A phenylalanine on a helix of the ribonuclease P protein component from Micrococcaceae marks the site considered here, a stretch of hydrophobic side chains and serines bordered by arginines and lysines. The binder is a helical miniprotein of 67 residues. All structures and binding effects described are computed predictions, and none is an experimental measurement.

Target sequence: MNLRSVMLPAANRLRASSEFSNTVRSGVRSGRRNLVLYALVEPSGVAEKTSLPSRVGFIVAKSVGNAVVRNLVKRRLRSLAASTVLQYPFGLRIVVRALPLAATSSWQELQNDYEAGFRASLSKIPETVFAEYREGANE

Starting binder: MNEYDKRALEIAEKFYNQVKDEYKELFKQKAAPVLAQENLTEEEFDEAHEELMIIYARVLDVQEANQ

Predicted complex (target, then binder):
Amino acid sequence: MNLRSVMLPAANRLRASSEFSNTVRSGVRSGRRNLVLYALVEPSGVAEKTSLPSRVGFIVAKSVGNAVVRNLVKRRLRSLAASTVLQYPFGLRIVVRALPLAATSSWQELQNDYEAGFRASLSKIPETVFAEYREGANE
Amino acid sequence: MNEYDKRALEIAEKFYNQVKDEYKELFKQKAAPVLAQENLTEEEFDEAHEELMIIYARVLDVQEANQ
């Protein structure tokens, strides 16, 4: 598979502080050796008129490495996240925090942790987050 | 202070207010070096913003581990 042709579009990049903080505070956390993944499903994700594109944000601490290393880690995570947003185009918010081991891990090790973390978080997402956003819409 | 300095302080204050009371001092202590920077350029602000997000996430991890 040619991952160089698959990039995380700008519309799917999580940038706003409020989206970041909400995802980290309210999302389902999964810790792996290379990364910590936080995932939140917006209730409006099933209501097309109020749905927002799925968004993924990445944070890589200076402890991971120099700028070259940190940019490489971010690029790899963006490539993995591109597949996520193709599969789940709406209503998903993800934050991925790289841990120091990510600097020296193989691409396959990083992919394994990303996919396992995502799967684990998604399986634990409570429907109450979904109901919270729908309150007042259908009562 | 310039626009970037102001925005970094606003972000930090928002995160501070979202941390439980017993961990607010921890957040403030960790954020202080980031907020001590003045006259931030756009690039320096982007770095400060990322550091504040990391501090916030780590403080929340500690908070949740002690629940």

Each candidate is made from, and compared with, the best design so far, called the incumbent.

Consider Q18W with E50V. Relative to the starting design, predicted affinity is lowered. In the binder's first helix, Gln18 hydrogen-bonds to target Ser21. In its third, Glu50 rests on target Ile59, hydrogen-bonds to the Val60 backbone and forms a salt bridge with Lys74. The candidate cannot be placed reliably on the target, and either edit could be responsible.

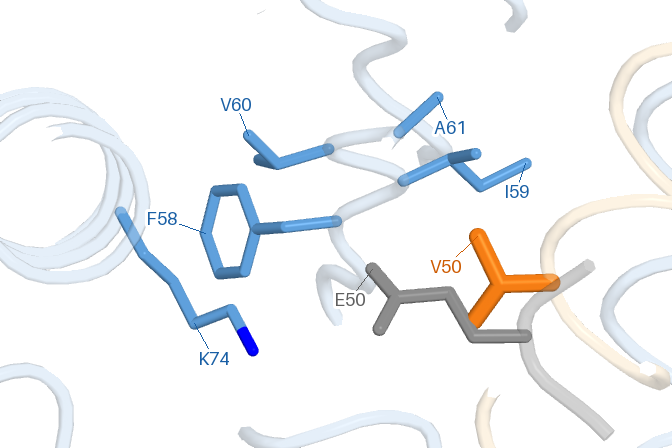
E50V, with the old side chain gray, the new one orange, and target residues including Ile59, Val60 and Lys74 blue. The close-ups each come from a single predicted structure, whose polar contacts are dashed; the text goes by what most predictions agree on, which may be fewer bonds.

Y56E with L60W yields a binder expected to grip the target less firmly. In the incumbent's third helix, Tyr56 lies against target Ser21 and Val24, and Leu60 against Val24 and Arg25. The new binding mode is uncertain, but a charge or a bulky indole may fit poorly beside the target's valine.

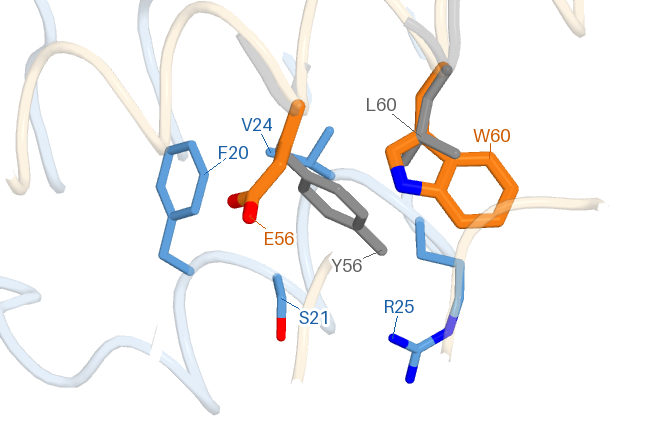
Y56E and L60W, laid onto the incumbent's pose near target Ser21, Val24 and Arg25.

I54E, in the third helix, gives what is predicted to be a far better binder. Glu54 keeps the isoleucine's packing against target Ile59 and Ala61 and adds a hydrogen bond to Ser63. Nearby, binder Glu51 gains contact with target Ala61 and the Lys62 backbone, while binder Arg58 no longer sits close to the like charge of target Arg97. Glutamate plausibly suits this basic surface because its methylenes can pack while its tip carries a negative charge. This candidate becomes the incumbent.

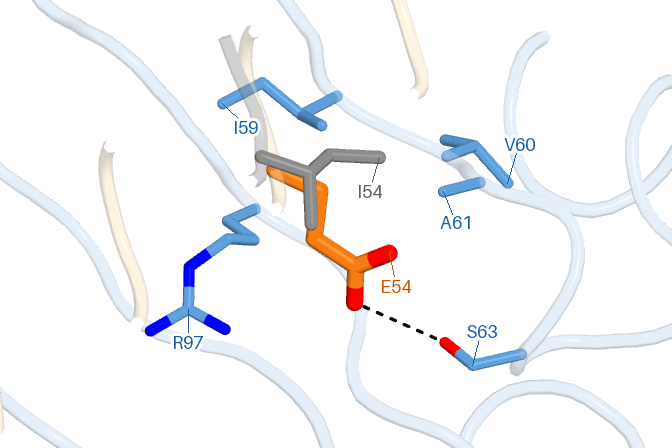
I54E beside target Ile59, Ala61, Ser63 and Arg97.

The pair E47W and E50I greatly weakens predicted affinity. Binder Glu47, also in the third helix, pairs with target Lys62 and Arg70, as Glu50 does with target Lys74. Hydrophobic replacements cannot make these salt bridges, though with no dependable model of the complex the cause remains uncertain.

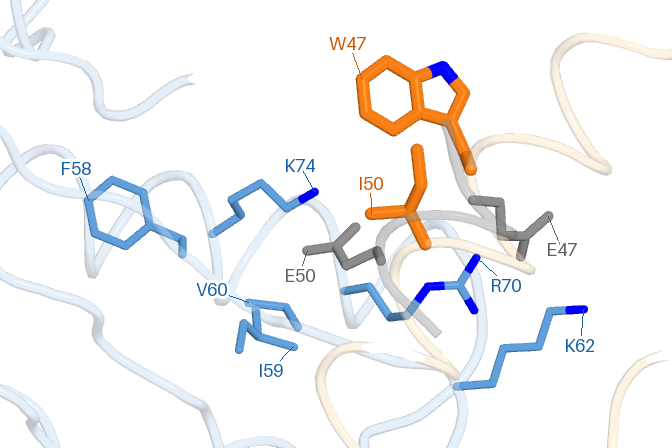
E47W and E50I, laid onto the incumbent's pose near target Lys62, Arg70 and Lys74.

Consider H49Y with E54F. Computed affinity falls sharply, and no trustworthy placement emerges. In the incumbent, third-helix His49 touches target Ser17, and Glu54 bonds to target Ser63. Phenylalanine gives up both that bond and the negative charge, but the larger ring at binder position 49 may also contribute.

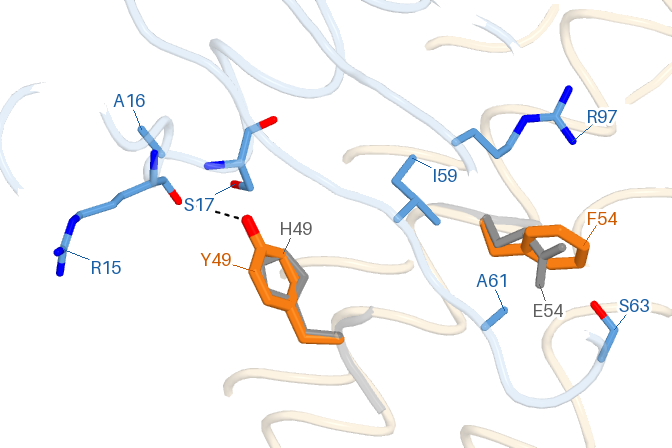
H49Y and E54F with target Ser17, Ile59, Ala61 and Ser63.

E51D yields a binder predicted to hold about as firmly as the incumbent. Like glutamate, Asp51 touches target Lys62 and hydrogen-bonds to its backbone. It adds a salt bridge to that lysine but loses contact with Ala61, and binder Asp61 loses its hydrogen bond to target Tyr38. Gains and losses may cancel, and the edit is not kept.

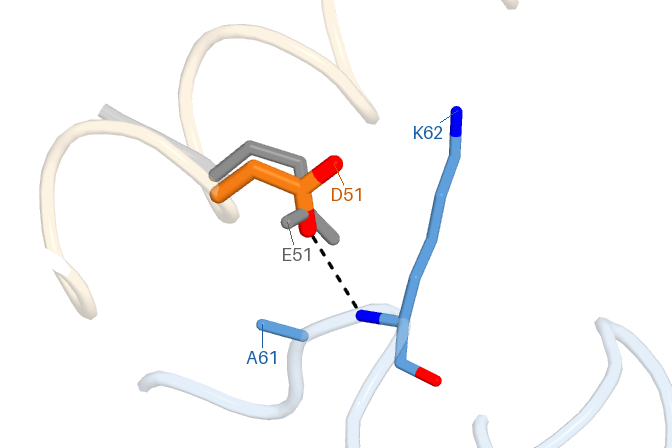
E51D beside target Ala61 and Lys62.

E50D is modelled as on par with the incumbent, which stays. The shorter Asp50 retains the salt bridge to target Lys74 and contact with Val60, but gives up the backbone hydrogen bond and the packing against Ile59. The full reach of glutamate appears unnecessary here.

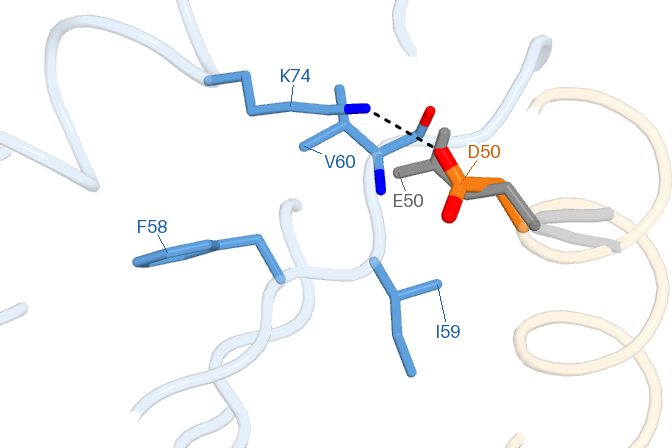
E50D with target Ile59, Val60 and Lys74.

The edit M53W severely weakens computed affinity. Binder Met53, midway along the third helix, lies against target Phe20 and Ile59, spanning a helix and a strand. The candidate's position on the target is unresolved; a rigid indole probably cannot fit where flexible methionine does.

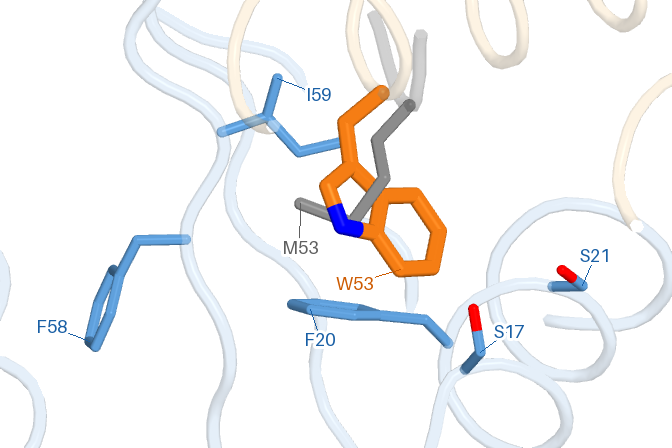
M53W among target Ser17, Phe20, Ser21 and Ile59.

Consider E50Y. Predicted affinity is much lower than the incumbent's. Tyr50 leans on target Ile59 and Lys74 but makes neither the salt bridge nor the hydrogen bond to the Val60 backbone, and binder Asp61 loses some contact too. Aromatic packing seems a poor substitute for a polar interaction at this spot.

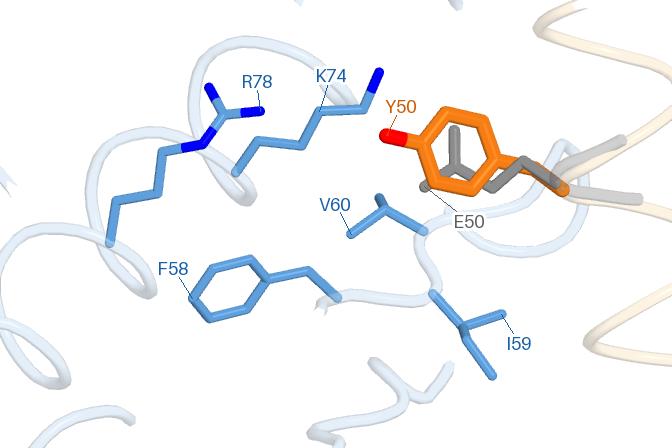
E50Y near target Ile59, Val60 and Lys74.

E47D with E50N yields a binder expected to grip about as firmly as the incumbent. Asp47 still pairs with target Arg70, though no longer with Lys62. Asn50 keeps the hydrogen bond to the target's Val60 backbone while forgoing the Lys74 salt bridge, which suggests that this position can do without a charge. The incumbent is unchanged.

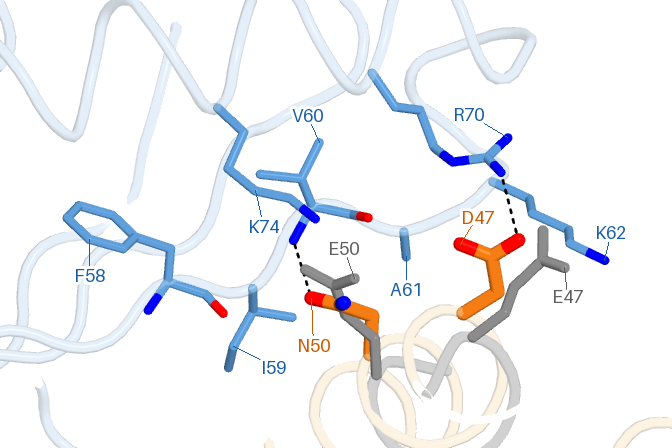
E47D and E50N with target Val60, Lys62, Arg70 and Lys74.

E64K, near the binder's C terminus, is predicted to roughly match the incumbent. Glu64 only grazes target Arg29, whereas Lys64 lies along target Arg25 and hydrogen-bonds to the backbone of Val24 and Arg25. The contacts do not explain why these additions bring no benefit, and the edit is set aside.

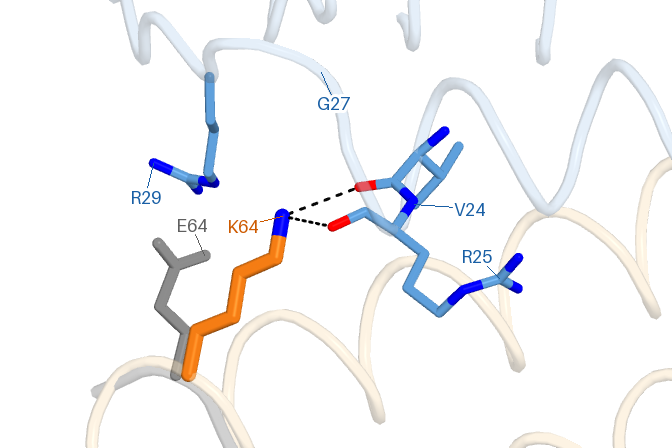
E64K near target Val24, Arg25 and Arg29.

The edit Y56F leaves modelled affinity essentially as it is. Binder Tyr56 touches target Ser21 and hydrogen-bonds to Arg25; Phe56 lacks that bond but sits against Ser21 and Val24. The ring appears to matter more than its hydroxyl. Tyrosine stays.

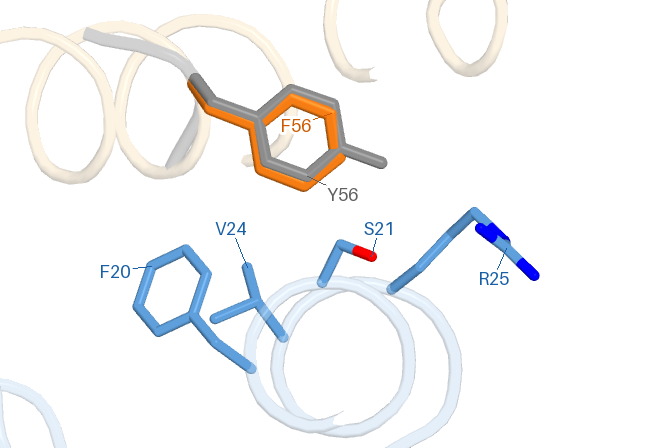
Y56F beside target Ser21, Val24 and Arg25.

Consider E51I. Expected affinity drops steeply. The incumbent's Glu51 lies against target Ala61 and Lys62 and hydrogen-bonds to the lysine's backbone, which an isoleucine side chain cannot do. There is no reliable picture of the new complex, but since aspartate is tolerated, the carboxylate is probably what counts.

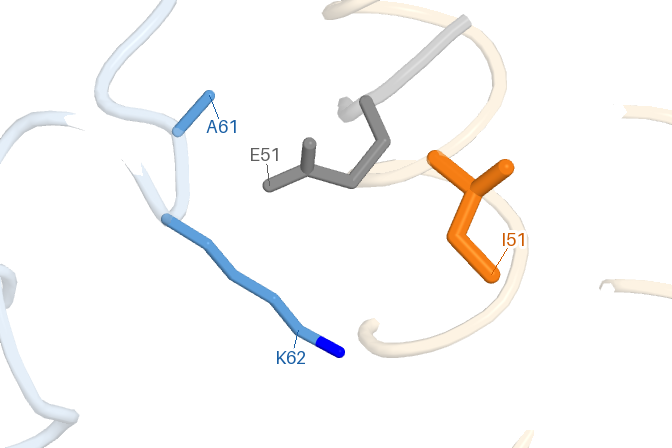
E51I, laid onto the incumbent's pose beside target Ala61 and Lys62.

Q18W with D61Y yields a binder predicted to grip far less firmly. Binder Gln18 only brushes target Ser21 and Arg25, but Asp61, late in the third helix, forms salt bridges with target Arg29 and Arg97 and a hydrogen bond to Tyr38. Removing this acid is a plausible cause, although the candidate's placement is uncertain and neither edit is tested alone.

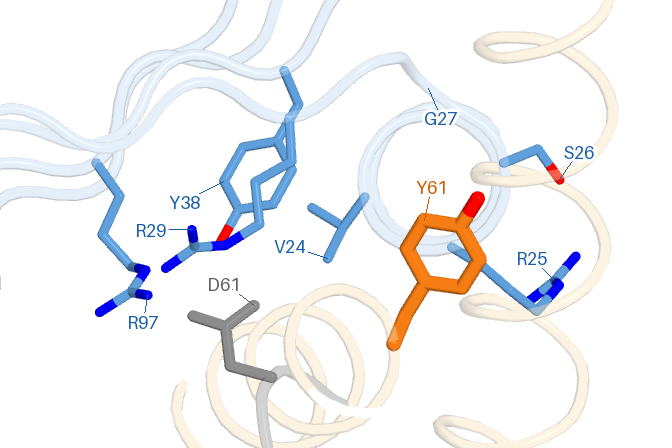
D61Y, laid onto the incumbent's pose near target Arg29, Tyr38 and Arg97.

F15L with E50N is computed to make a far better binder. In the first helix, Phe15 rests on target Ser21, which Leu15 scarcely reaches. Asn50 keeps the hydrogen bond to the target's Val60 backbone and loses contact with Ile59 and Lys74. Elsewhere, binder Ile11 and Met53 gain packing against target Ser17, and binder His49 against target Phe20. Binder Glu47 loses its salt bridge to target Lys62, and Glu54 its contacts with target Ile59 and Ser63. The smaller leucine may let the binder settle against the target helix, but neither edit is isolated, so the credit belongs to the pair. Both are carried into the new incumbent.

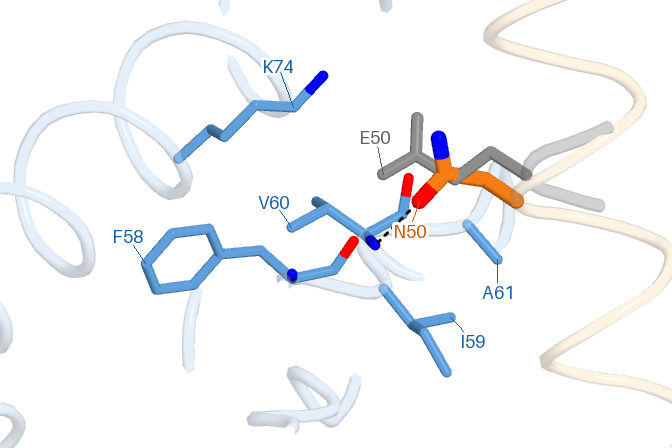
E50N with target Ile59, Val60, Ala61 and Lys74.

The edit A57V weakens predicted affinity. Binder Ala57, in the third helix, touches target Arg97. Valine keeps that contact and also reaches target Val24, yet binder Asp61 loses its salt bridge to Arg97, and binder Met53 its contact with target Ser21. The branched side chain may crowd its neighbors, and alanine is retained.

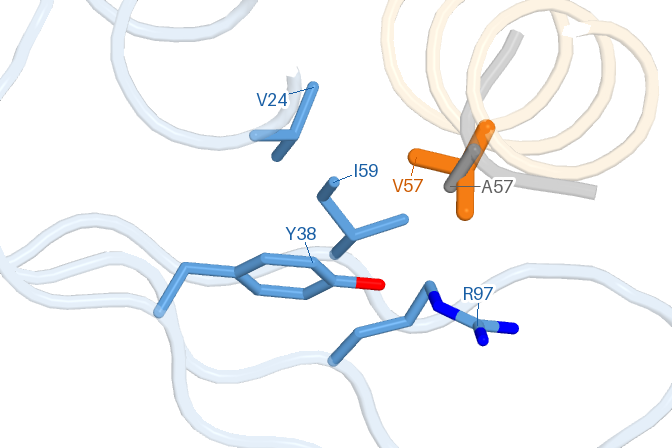
A57V among target Val24, Tyr38, Ile59 and Arg97.

The best design overall carries F15L, E50N and I54E. Its interface is modelled with confidence, and it is predicted to bind far better than the starting design.

Final binder: MNEYDKRALEIAEKLYNQVKDEYKELFKQKAAPVLAQENLTEEEFDEAHNELMEIYARVLDVQEANQ

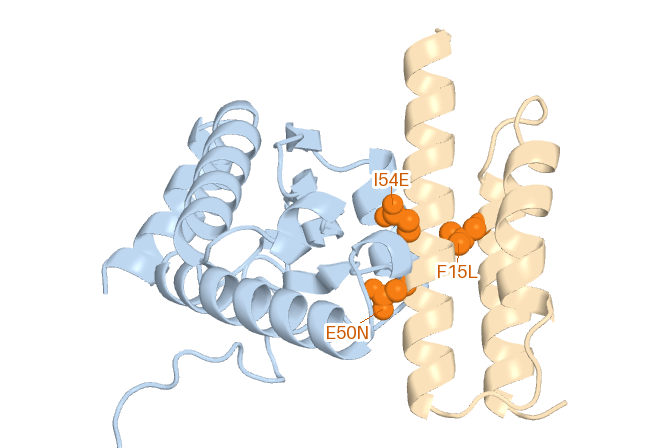
The whole final complex, with the target pale blue, the binder pale orange and side chains that differ from the start as orange spheres.

For this target, the predictions favor a binder helix with a closely fitting hydrophobic center. Flexible Met53 covers target Phe20 and Ile59, with binder Ile11 and His49 alongside at target Ser17. An aromatic ring at binder position 56 and leucine at 60 cover target Val24, while position 57 does better as alanine than as valine. Leucine at 15 is favored in combination with asparagine at 50.

Around that center, the predictions favor acidic and other polar side chains. Binder Glu47 meets target Arg70, binder Glu54 meets target Arg97, and binder Asp61 meets both Arg29 and Arg97. Along the target backbone from Val60 to Lys62, binder position 50 accepts asparagine, aspartate or glutamate, and position 51 accepts either acid. The clearest things to avoid are tryptophan at 53, tyrosine at 50 and isoleucine at 51. More broadly, every candidate that trades an interface acid for a hydrophobic or aromatic side chain is predicted to bind less well.